Substitutions in a Two-Helix Binder for a DUF1476 Domain-Containing Protein

The target is a DUF1476 domain-containing protein from Rhizobiaceae, and the binder is a minibinder of 75 residues.

Target sequence: MNSLKQRADAFESQYARQQELLFKVKARRNALVGRWAAAAMGRTDAEGYARDLASGQANEPHRLLERLRQDFEAAGVSVKDSEIEARMTELLDQATEDLYRRA

Starting binder sequence: SNEEEIKKLIEKLIRYLIILAPLMKQYAKIEEEEAKNGGKLSYADRVESRELIRMMREAIKLIIEIIEDIAKRLQ

The predicted pose of the binder on its target:
């Protein structure tokens, strides 16, 4: 027996969990991209760099892309925007699989 | 009072409409990306699309029930 109040409470809990999960997926994607980029740059602080990207509020892909482009340029490493975007997409899929565990 | 109950229902209705609108917008963005990519979606977009549909369906069901309750209390 489900009252309107019970269903509303359940929905609000589900919505909050989904928003939290989406945030975690994006943060994990940023960490994974950071590890890839750090390796490509030859950085020795890969985990620190990845953690910094994951803690940022770069929810929009273009802000992450802009940060990565600037960092690659500063490191003297040439990487096309299209390659960065492909990596961001690939690693979002990986982060999604990691946290959703869906086949 | 009946008036107080209707006010509470209206507040809840507004809350769920505020939640529903961004869900619909994000779903529309995924559909636009699918059209641009020849009907293909990434794994992440497919997972998100399924979750958006589920949440929109639940929100709409709640909104309908709230509207029906309001209508009953009005006449």
């Amino acid at each position: 027996m489900n009252s309107l109040k019970q269903r509303a409470d359940a929905f609000e809990s589900q919505y909050a969990r989904q928003q939290e999960l989406l945030f975690k997926v994006k943060a994990r994607r940023n960490a994974l991209v950071g590890r890839w980029a750090a390796a490509a740059m030859g950085r020795t602080d890969a985990e620190g760099y990845a953690r910094d990207l994951a803690s940022g509020q770069a929810n929009e892909p273009h802000r992450l892309l802009e940060r990565l482009r600037q960092d690659f340029e500063a490191a003297g490493v040439s990487v096309k925007d299209s390659e960065i975007e492909a990596r961001m997409t690939e690693l979002l899929d990986q982060a999604t699989e990691d946290l959703y565990r869906r086949a | 009072s009946n008036e107080e109950e209707i006010k509470k229902l209206i507040e809840k209705l507004i809350r769920y409409l505020i939640i529903l609108a961004p869900l619909m917008k994000q779903y529309a963005k995924i559909e636009e990306e699918e059209a641009k990519n020849g009907g293909k979606l990434s794994y992440a977009d497919r997972v998100e699309s399924r979750e958006l549909i589920r949440m929109m369906r639940e929100a709409i069901k709640l909104i309908i029930e709230i509207i029906e309750d309001i209508a009953k209390r009005l006449q």

All structures and binding effects described here were computed, not measured in a laboratory.

The first mutant was built on the starting design, which served as the first incumbent. It carried two substitutions in the binder's second helix, A44→V and E51→L. A44 lay against L92, D93 and T96 of the target, and its backbone hydrogen-bonded to D93. E51 rested on target Q18. Summed up in a word, the predicted effect of the pair was "worse", and by a wide margin, so the incumbent stayed. The model gave no dependable placement for either new side chain, so there were no contacts to read. Valine is bulkier than alanine, and crowding at position 44 is one possible cause, but the pair was not separated.

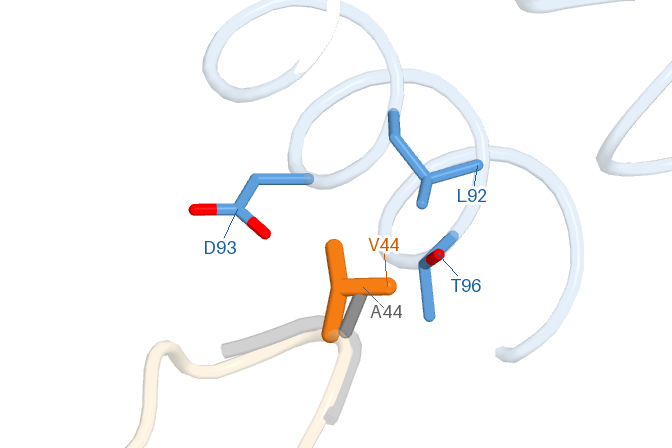
Binder substitution A44→V, laid onto the earlier design's pose, with the old side chain in gray, the new one in orange and target residues L92, D93 and T96 in blue. Dashes in these pictures mark polar contacts in a single prediction; some don't hold up in repeat predictions, and the text doesn't count them.

The next mutant combined E51→Q with R54→E, again in the second helix. In the incumbent, E51 touched target Q18, and R54 hydrogen-bonded to target Q14. Together the substitutions were predicted to have essentially no effect on binding, and the incumbent was kept. Q51 now lay against target Y100, while E54 made no lasting contact with the target. The reversal of charge at position 54 cost the bond to Q14 without a visible penalty, which suggests that this bond contributes little.

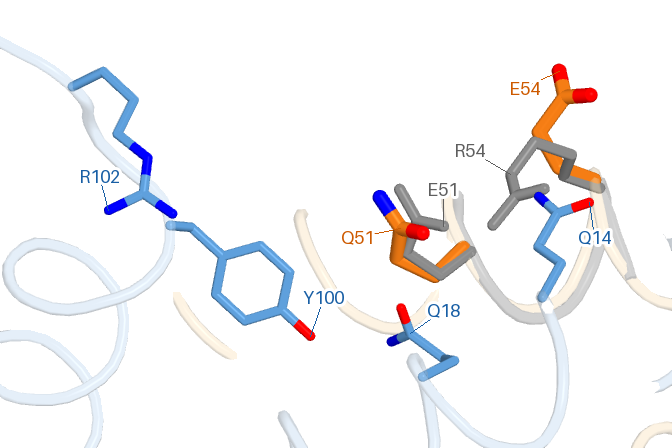
Binder substitutions E51→Q and R54→E, shown with target residues Q14, Q18, Y100 and R102.

Another mutant paired P22→D, in the binder's first helix, with M55→L, in the second. P22 had no lasting contact with the target, whereas M55 rested on Y15 and Q18. The two substitutions were predicted to make binding stronger, and both were carried forward in a new incumbent. D22 formed a hydrogen bond with target Y15, L55 lay against F11, Q14 and Q18, and the neighboring L23 came to rest on Y15. Polar aspartate could suit the hydroxyl-bearing Y15, and nonpolar leucine could suit F11, but the mutant does not show which mattered more.

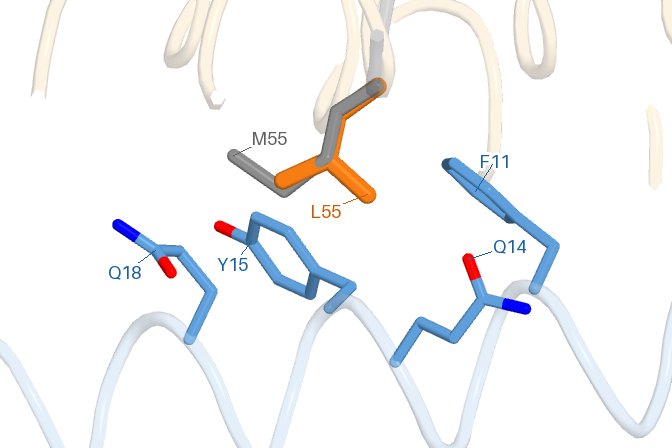
Binder substitution M55→L, shown with target residues F11, Q14, Y15 and Q18.

From this incumbent came a mutant with A44→L and L55→F. A44 still touched L92, D93 and T96 and held D93 through its backbone; L55 met F11, Q14 and Q18. Engineered into the incumbent, the pair was predicted to loosen binding to the target severely, and neither was kept. L44 reached L22, V25, L92 and T96 but lost D93. F55 kept its predecessor's contacts and added Y15. Elsewhere, Y16 gained a hydrogen bond to the backbone of A8 and E48 met L22, while Y43 lost its packing against D93 and V47 its packing against T96. The larger side chains probably displaced contacts around them.

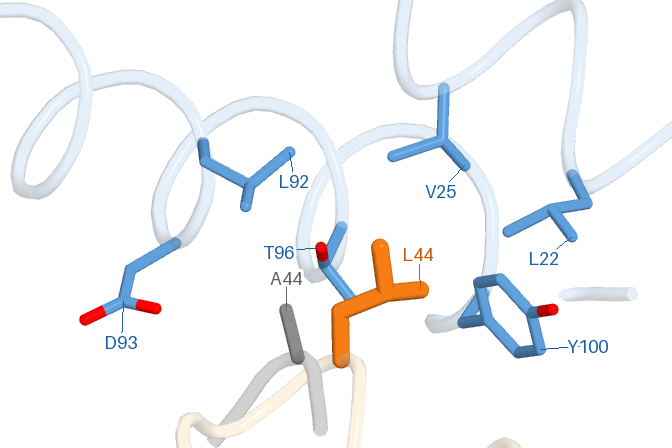
Binder substitution A44→L, made alongside L55→F, shown with target residues L22, V25, L92, D93, T96 and Y100.

A44→L was then combined with E65→R, near the end of the second helix. A44 had the contacts already described, and E65 lay against target L4 and formed a salt bridge with target R7. In a word, the predicted result was "worse", and the incumbent stood. L44 again exchanged D93 for L22 and V25. R65 still touched L4 but gave up the salt bridge, as expected when a positive residue replaces a negative one opposite arginine. E58 formed a new salt bridge with R7, and Q26 and E48 each hydrogen-bonded to Q18, yet V47 lost T96 and E51 lost Q18. The new polar contacts evidently did not compensate.

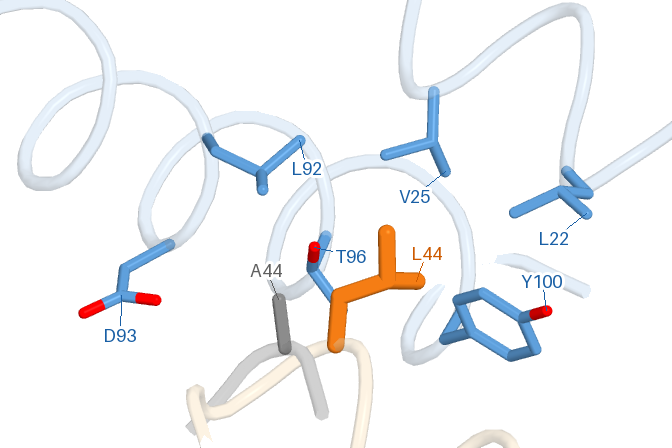
Binder substitution A44→L, made alongside E65→R, shown with target residues L22, V25, L92, D93, T96 and Y100.

The next mutant carried R54→M and E58→D, both in the second helix. R54 hydrogen-bonded to target Q14, and E58 lay against target F11. Binding was predicted to be about the same with both in place, so the incumbent was retained. M54 found no lasting partner, but D58 kept its contact with F11. E51 now touched Y100 and L55 touched Y15, while A44 no longer packed against D93. Aspartate is shorter than glutamate but has the same charge, which may be why position 58 accepted it.

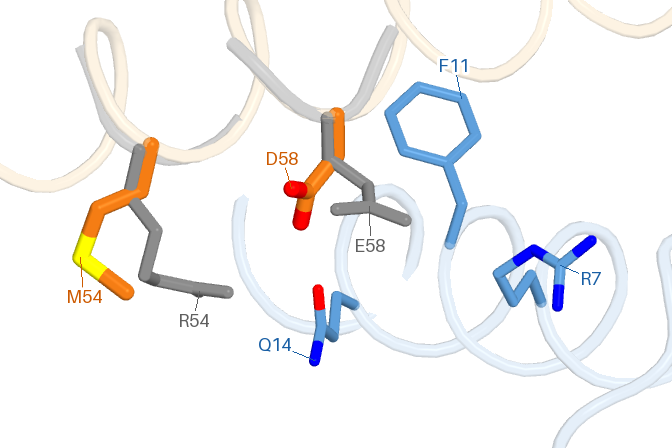
Binder substitutions E58→D and R54→M, shown with target residues R7, F11 and Q14.

Y43→Q and L55→I followed in one mutant. Y43, early in the second helix, lay against D93, T96 and E97 and hydrogen-bonded to D93 through its backbone. L55 rested on F11, Q14 and Q18. This combination was predicted to make binding much weaker, and the incumbent remained. Q43 kept only a marginal contact with D93, and I55 held F11 and Q18 but not Q14. Y16 gained contact with F11, while R54 lost its bond to Q14. Glutamine has no aromatic ring to cover this patch of the target, a likely part of the loss.

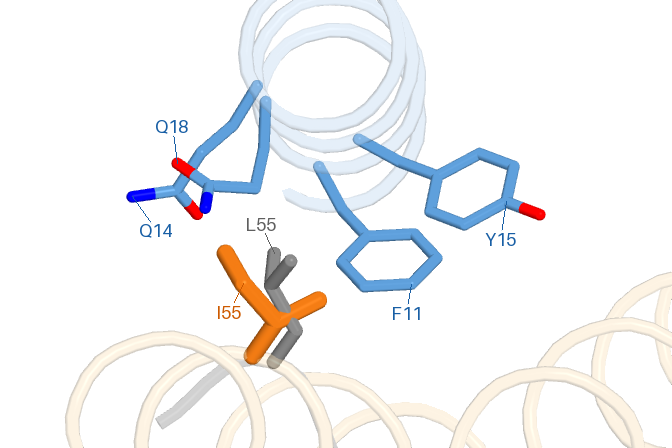
Binder substitution L55→I, shown with target residues F11, Q14, Y15 and Q18.

Position 43 was also changed to tryptophan, with K61→H farther along the same helix. Y43 had the contacts just given, and K61 sat near target R7, positive beside positive. Placed in the incumbent, Y43→W with K61→H was predicted to loosen binding to the target, and it was not adopted. W43 still lay against D93 and T96 but lost E97 and the backbone bond to D93. H61 made no lasting contact, and E48 gained L22. An aromatic ring alone, it seems, does not replace everything tyrosine does here.

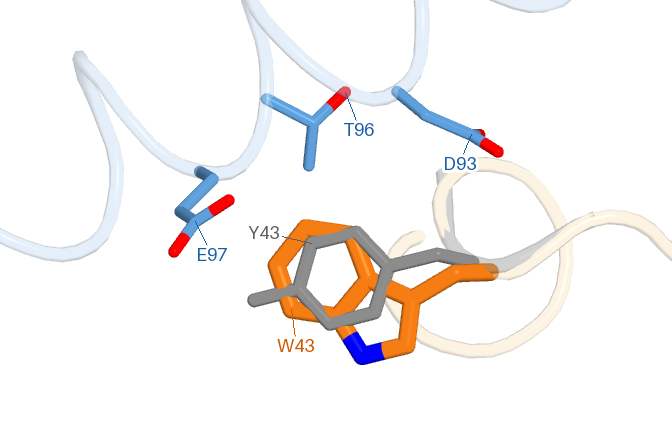
Binder substitution Y43→W, shown with target residues D93, T96 and E97.

S42→D, in the loop before the second helix, was tried with A59→M, within that helix. S42 only grazed T89 and D93 of the target, and A59 lay against F11. In a word, the pair was predicted to be "worse", by a large margin, and the incumbent stayed. D42 rested on T89 but brought its negative charge close to that of D93. M59 still met F11, and E48 gained L22. Repulsion between the two acids is a plausible contributor, though the larger residue at 59 may share the blame.

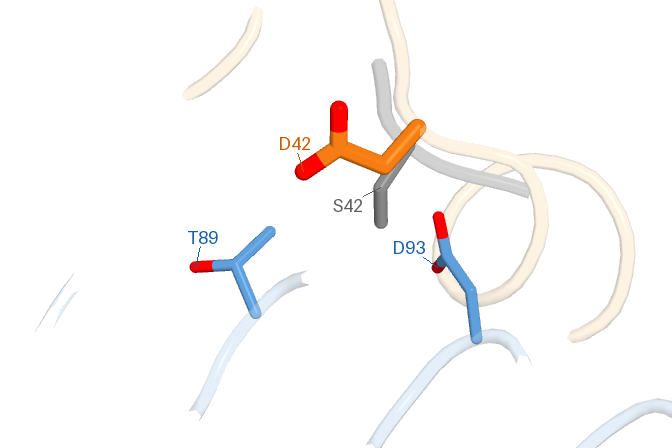
Binder substitution S42→D, shown with target residues T89 and D93.

Another mutant joined A44→L to E58→Q. A44 touched L92, D93 and T96, with its backbone bond to D93, and E58 lay against F11. The combination was predicted to weaken binding, and the incumbent was kept. L44 met L22, V25, L92, T96 and Y100, but again not D93. Q58 kept F11 and added a hydrogen bond to Q14, and Q26 gained one to Q18. V47 lost T96, and E51 lost Q18. Leucine's size at position 44 is the likelier cause, since the same exchange of contacts accompanied it with other partners.

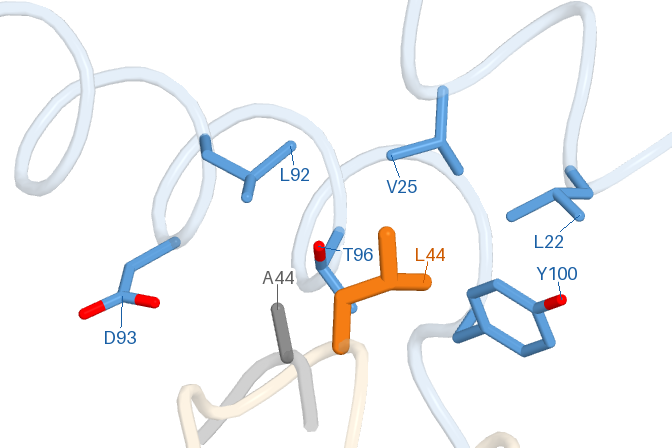
Binder substitution A44→L, made alongside E58→Q, shown with target residues L22, V25, L92, D93, T96 and Y100.

I19→M, in the first helix, was combined with L55→N in the second. I19 lay against F11 and Y15, and L55 against F11, Q14 and Q18. Binding was predicted to be no different overall, so neither substitution was carried forward. M19 kept F11 but not Y15. N55 touched F11 and Y15 and hydrogen-bonded to Q18. D22 lost its bond to Y15, A44 its packing against D93, and E51 its contact with Q18. The polar bond made by asparagine may have offset some of these losses.

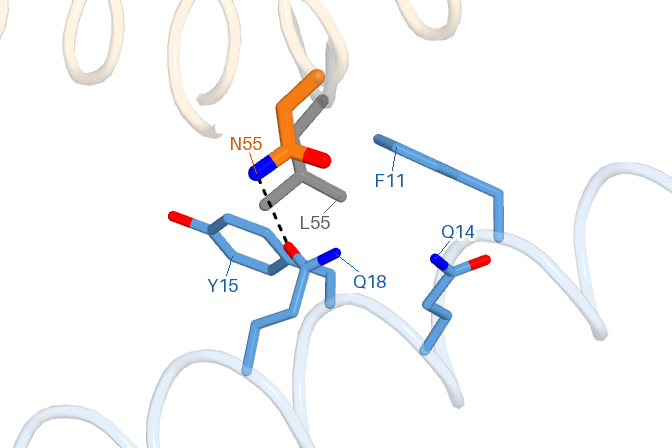
Binder substitution L55→N, shown with target residues F11, Q14, Y15 and Q18.

Next came D22→W with L55→Y. D22 hydrogen-bonded to target Y15, and L55 had its usual contacts with F11, Q14 and Q18. Engineered into the incumbent, the two were predicted to loosen binding to the target, and the incumbent stood. W22 lay against Q19 instead. Y55 met F11, Q14, Y15 and Q18 and hydrogen-bonded to the backbone of Q14, but L23 lost Y15 and R54 lost Q14. Extra contacts at position 55 did not bring a better result; two bulky rings may have been hard to accommodate.

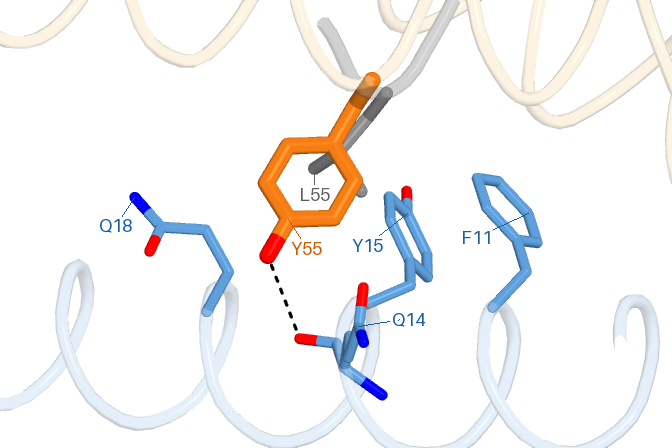
Binder substitution L55→Y, shown with target residues F11, Q14, Y15 and Q18.

V47→L and A59→K were tested together in the second helix. V47 lay against T96 and Y100, and A59 against F11. In a word, the predicted outcome was "worse", again by a wide margin, and the incumbent remained. Neither new residue could be placed reliably, so the contacts explain nothing directly. A charged lysine is a poor match for nonpolar F11, which may have contributed.

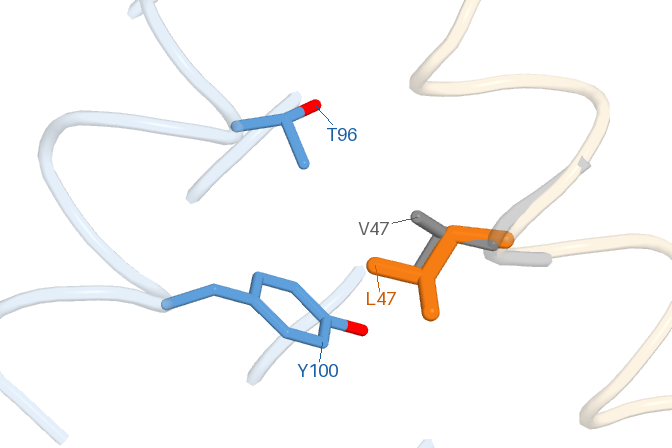
Binder substitution V47→L, shown with target residues T96 and Y100.

Y16→K, in the first helix, was paired with A59→Y. Y16 lay against A8 and E12 and hydrogen-bonded to E12, while A59 touched F11. The pair was predicted to weaken binding greatly, and the incumbent was kept. Once more the modelled placement was too uncertain to interpret. Methionine, lysine and tyrosine are all much larger than alanine, and every mutant carrying one at position 59 fared badly, so space there may be short.

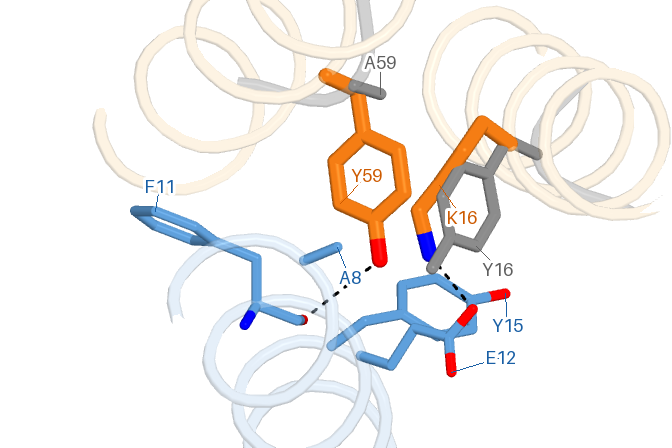
Binder substitutions Y16→K and A59→Y, shown with target residues A8, F11, E12 and Y15.

Position 16 was changed again, to leucine, alongside K12→Q one helix turn earlier. K12 had no lasting contact, and Y16 had those just described. Together, K12→Q and Y16→L were predicted to make binding stronger, and both entered a new incumbent. Q12 now rested on A8 and L16 on F11, while E48 gained L22. The hydrogen bond to E12 was gone, but nonpolar leucine probably suits F11 well. The two contributions were not separated.

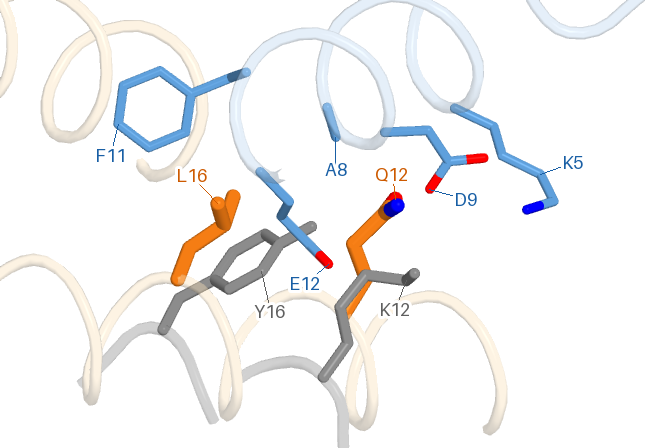
Binder substitutions Y16→L and K12→Q, shown with target residues K5, A8, D9, F11 and E12.

On this incumbent, R15→K was combined with E58→S. R15, in the first helix, lay against target E12 and formed a salt bridge with it; E58 touched F11. The pair was predicted to preserve binding to the target, with no clear gain, so the incumbent was retained. K15 made only slight contact with E12, S58 still met F11, and R54 lost its bond to Q14. Lysine keeps arginine's positive charge, which may have softened the loss.

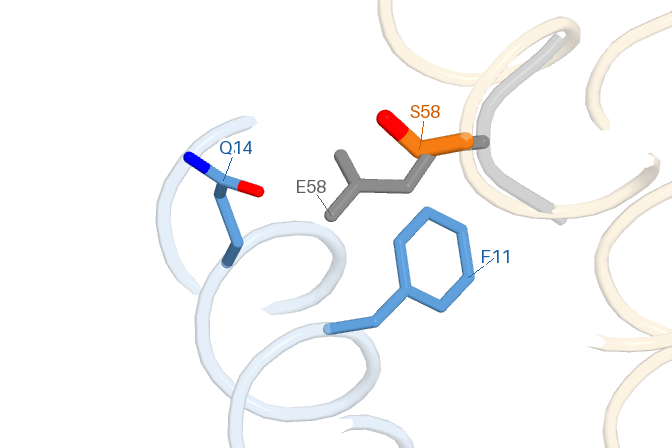
Binder substitution E58→S, shown with target residues F11 and Q14.

The overall best design was therefore the incumbent carrying K12→Q, Y16→L, P22→D and M55→L, predicted to bind far better than the starting design.

Final binder sequence: SNEEEIKKLIEQLIRLLIILADLMKQYAKIEEEEAKNGGKLSYADRVESRELIRLMREAIKLIIEIIEDIAKRLQ

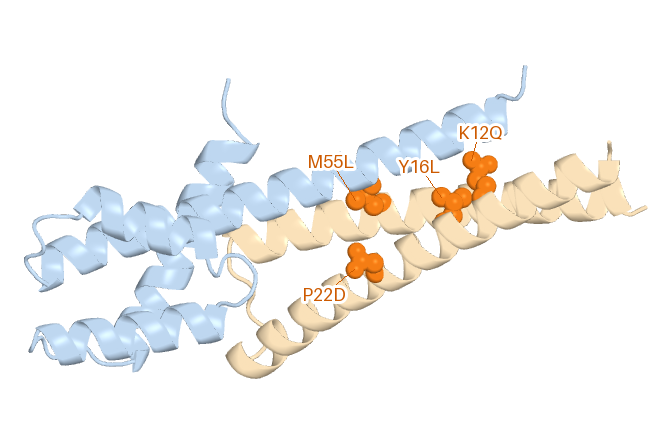
The whole final complex, with the target in pale blue, the binder in pale orange and the side chains that differ from the start as orange spheres.

The predictions favor a binder that presents a nonpolar surface to target F11. L16, I19, L55, A59 and L62 all meet it, and leucine is the best choice seen at 16 and 55. Position 55 did poorly in mutants with isoleucine, phenylalanine or tyrosine, while asparagine passed as neutral beside I19→M. Small alanine is favored at 44, where it meets D93, and at 59; every larger residue tried at either fared worse, though always with a partner. Y43 also deserves keeping, since neither glutamine nor tryptophan matched it in the mutants tried.

Around this core, charge should complement the target: a positive residue at 15 facing E12, and an acid at 65 facing R7. A polar residue at 22 can reach Y15. Positions 54 and 58 appear more forgiving, although E58→Q appeared in a weaker mutant. The predictions advise against added bulk at 44 and 59, and against a negative charge at 42 near D93. Because nearly every lesson comes from paired substitutions, single changes would be the natural way to test them.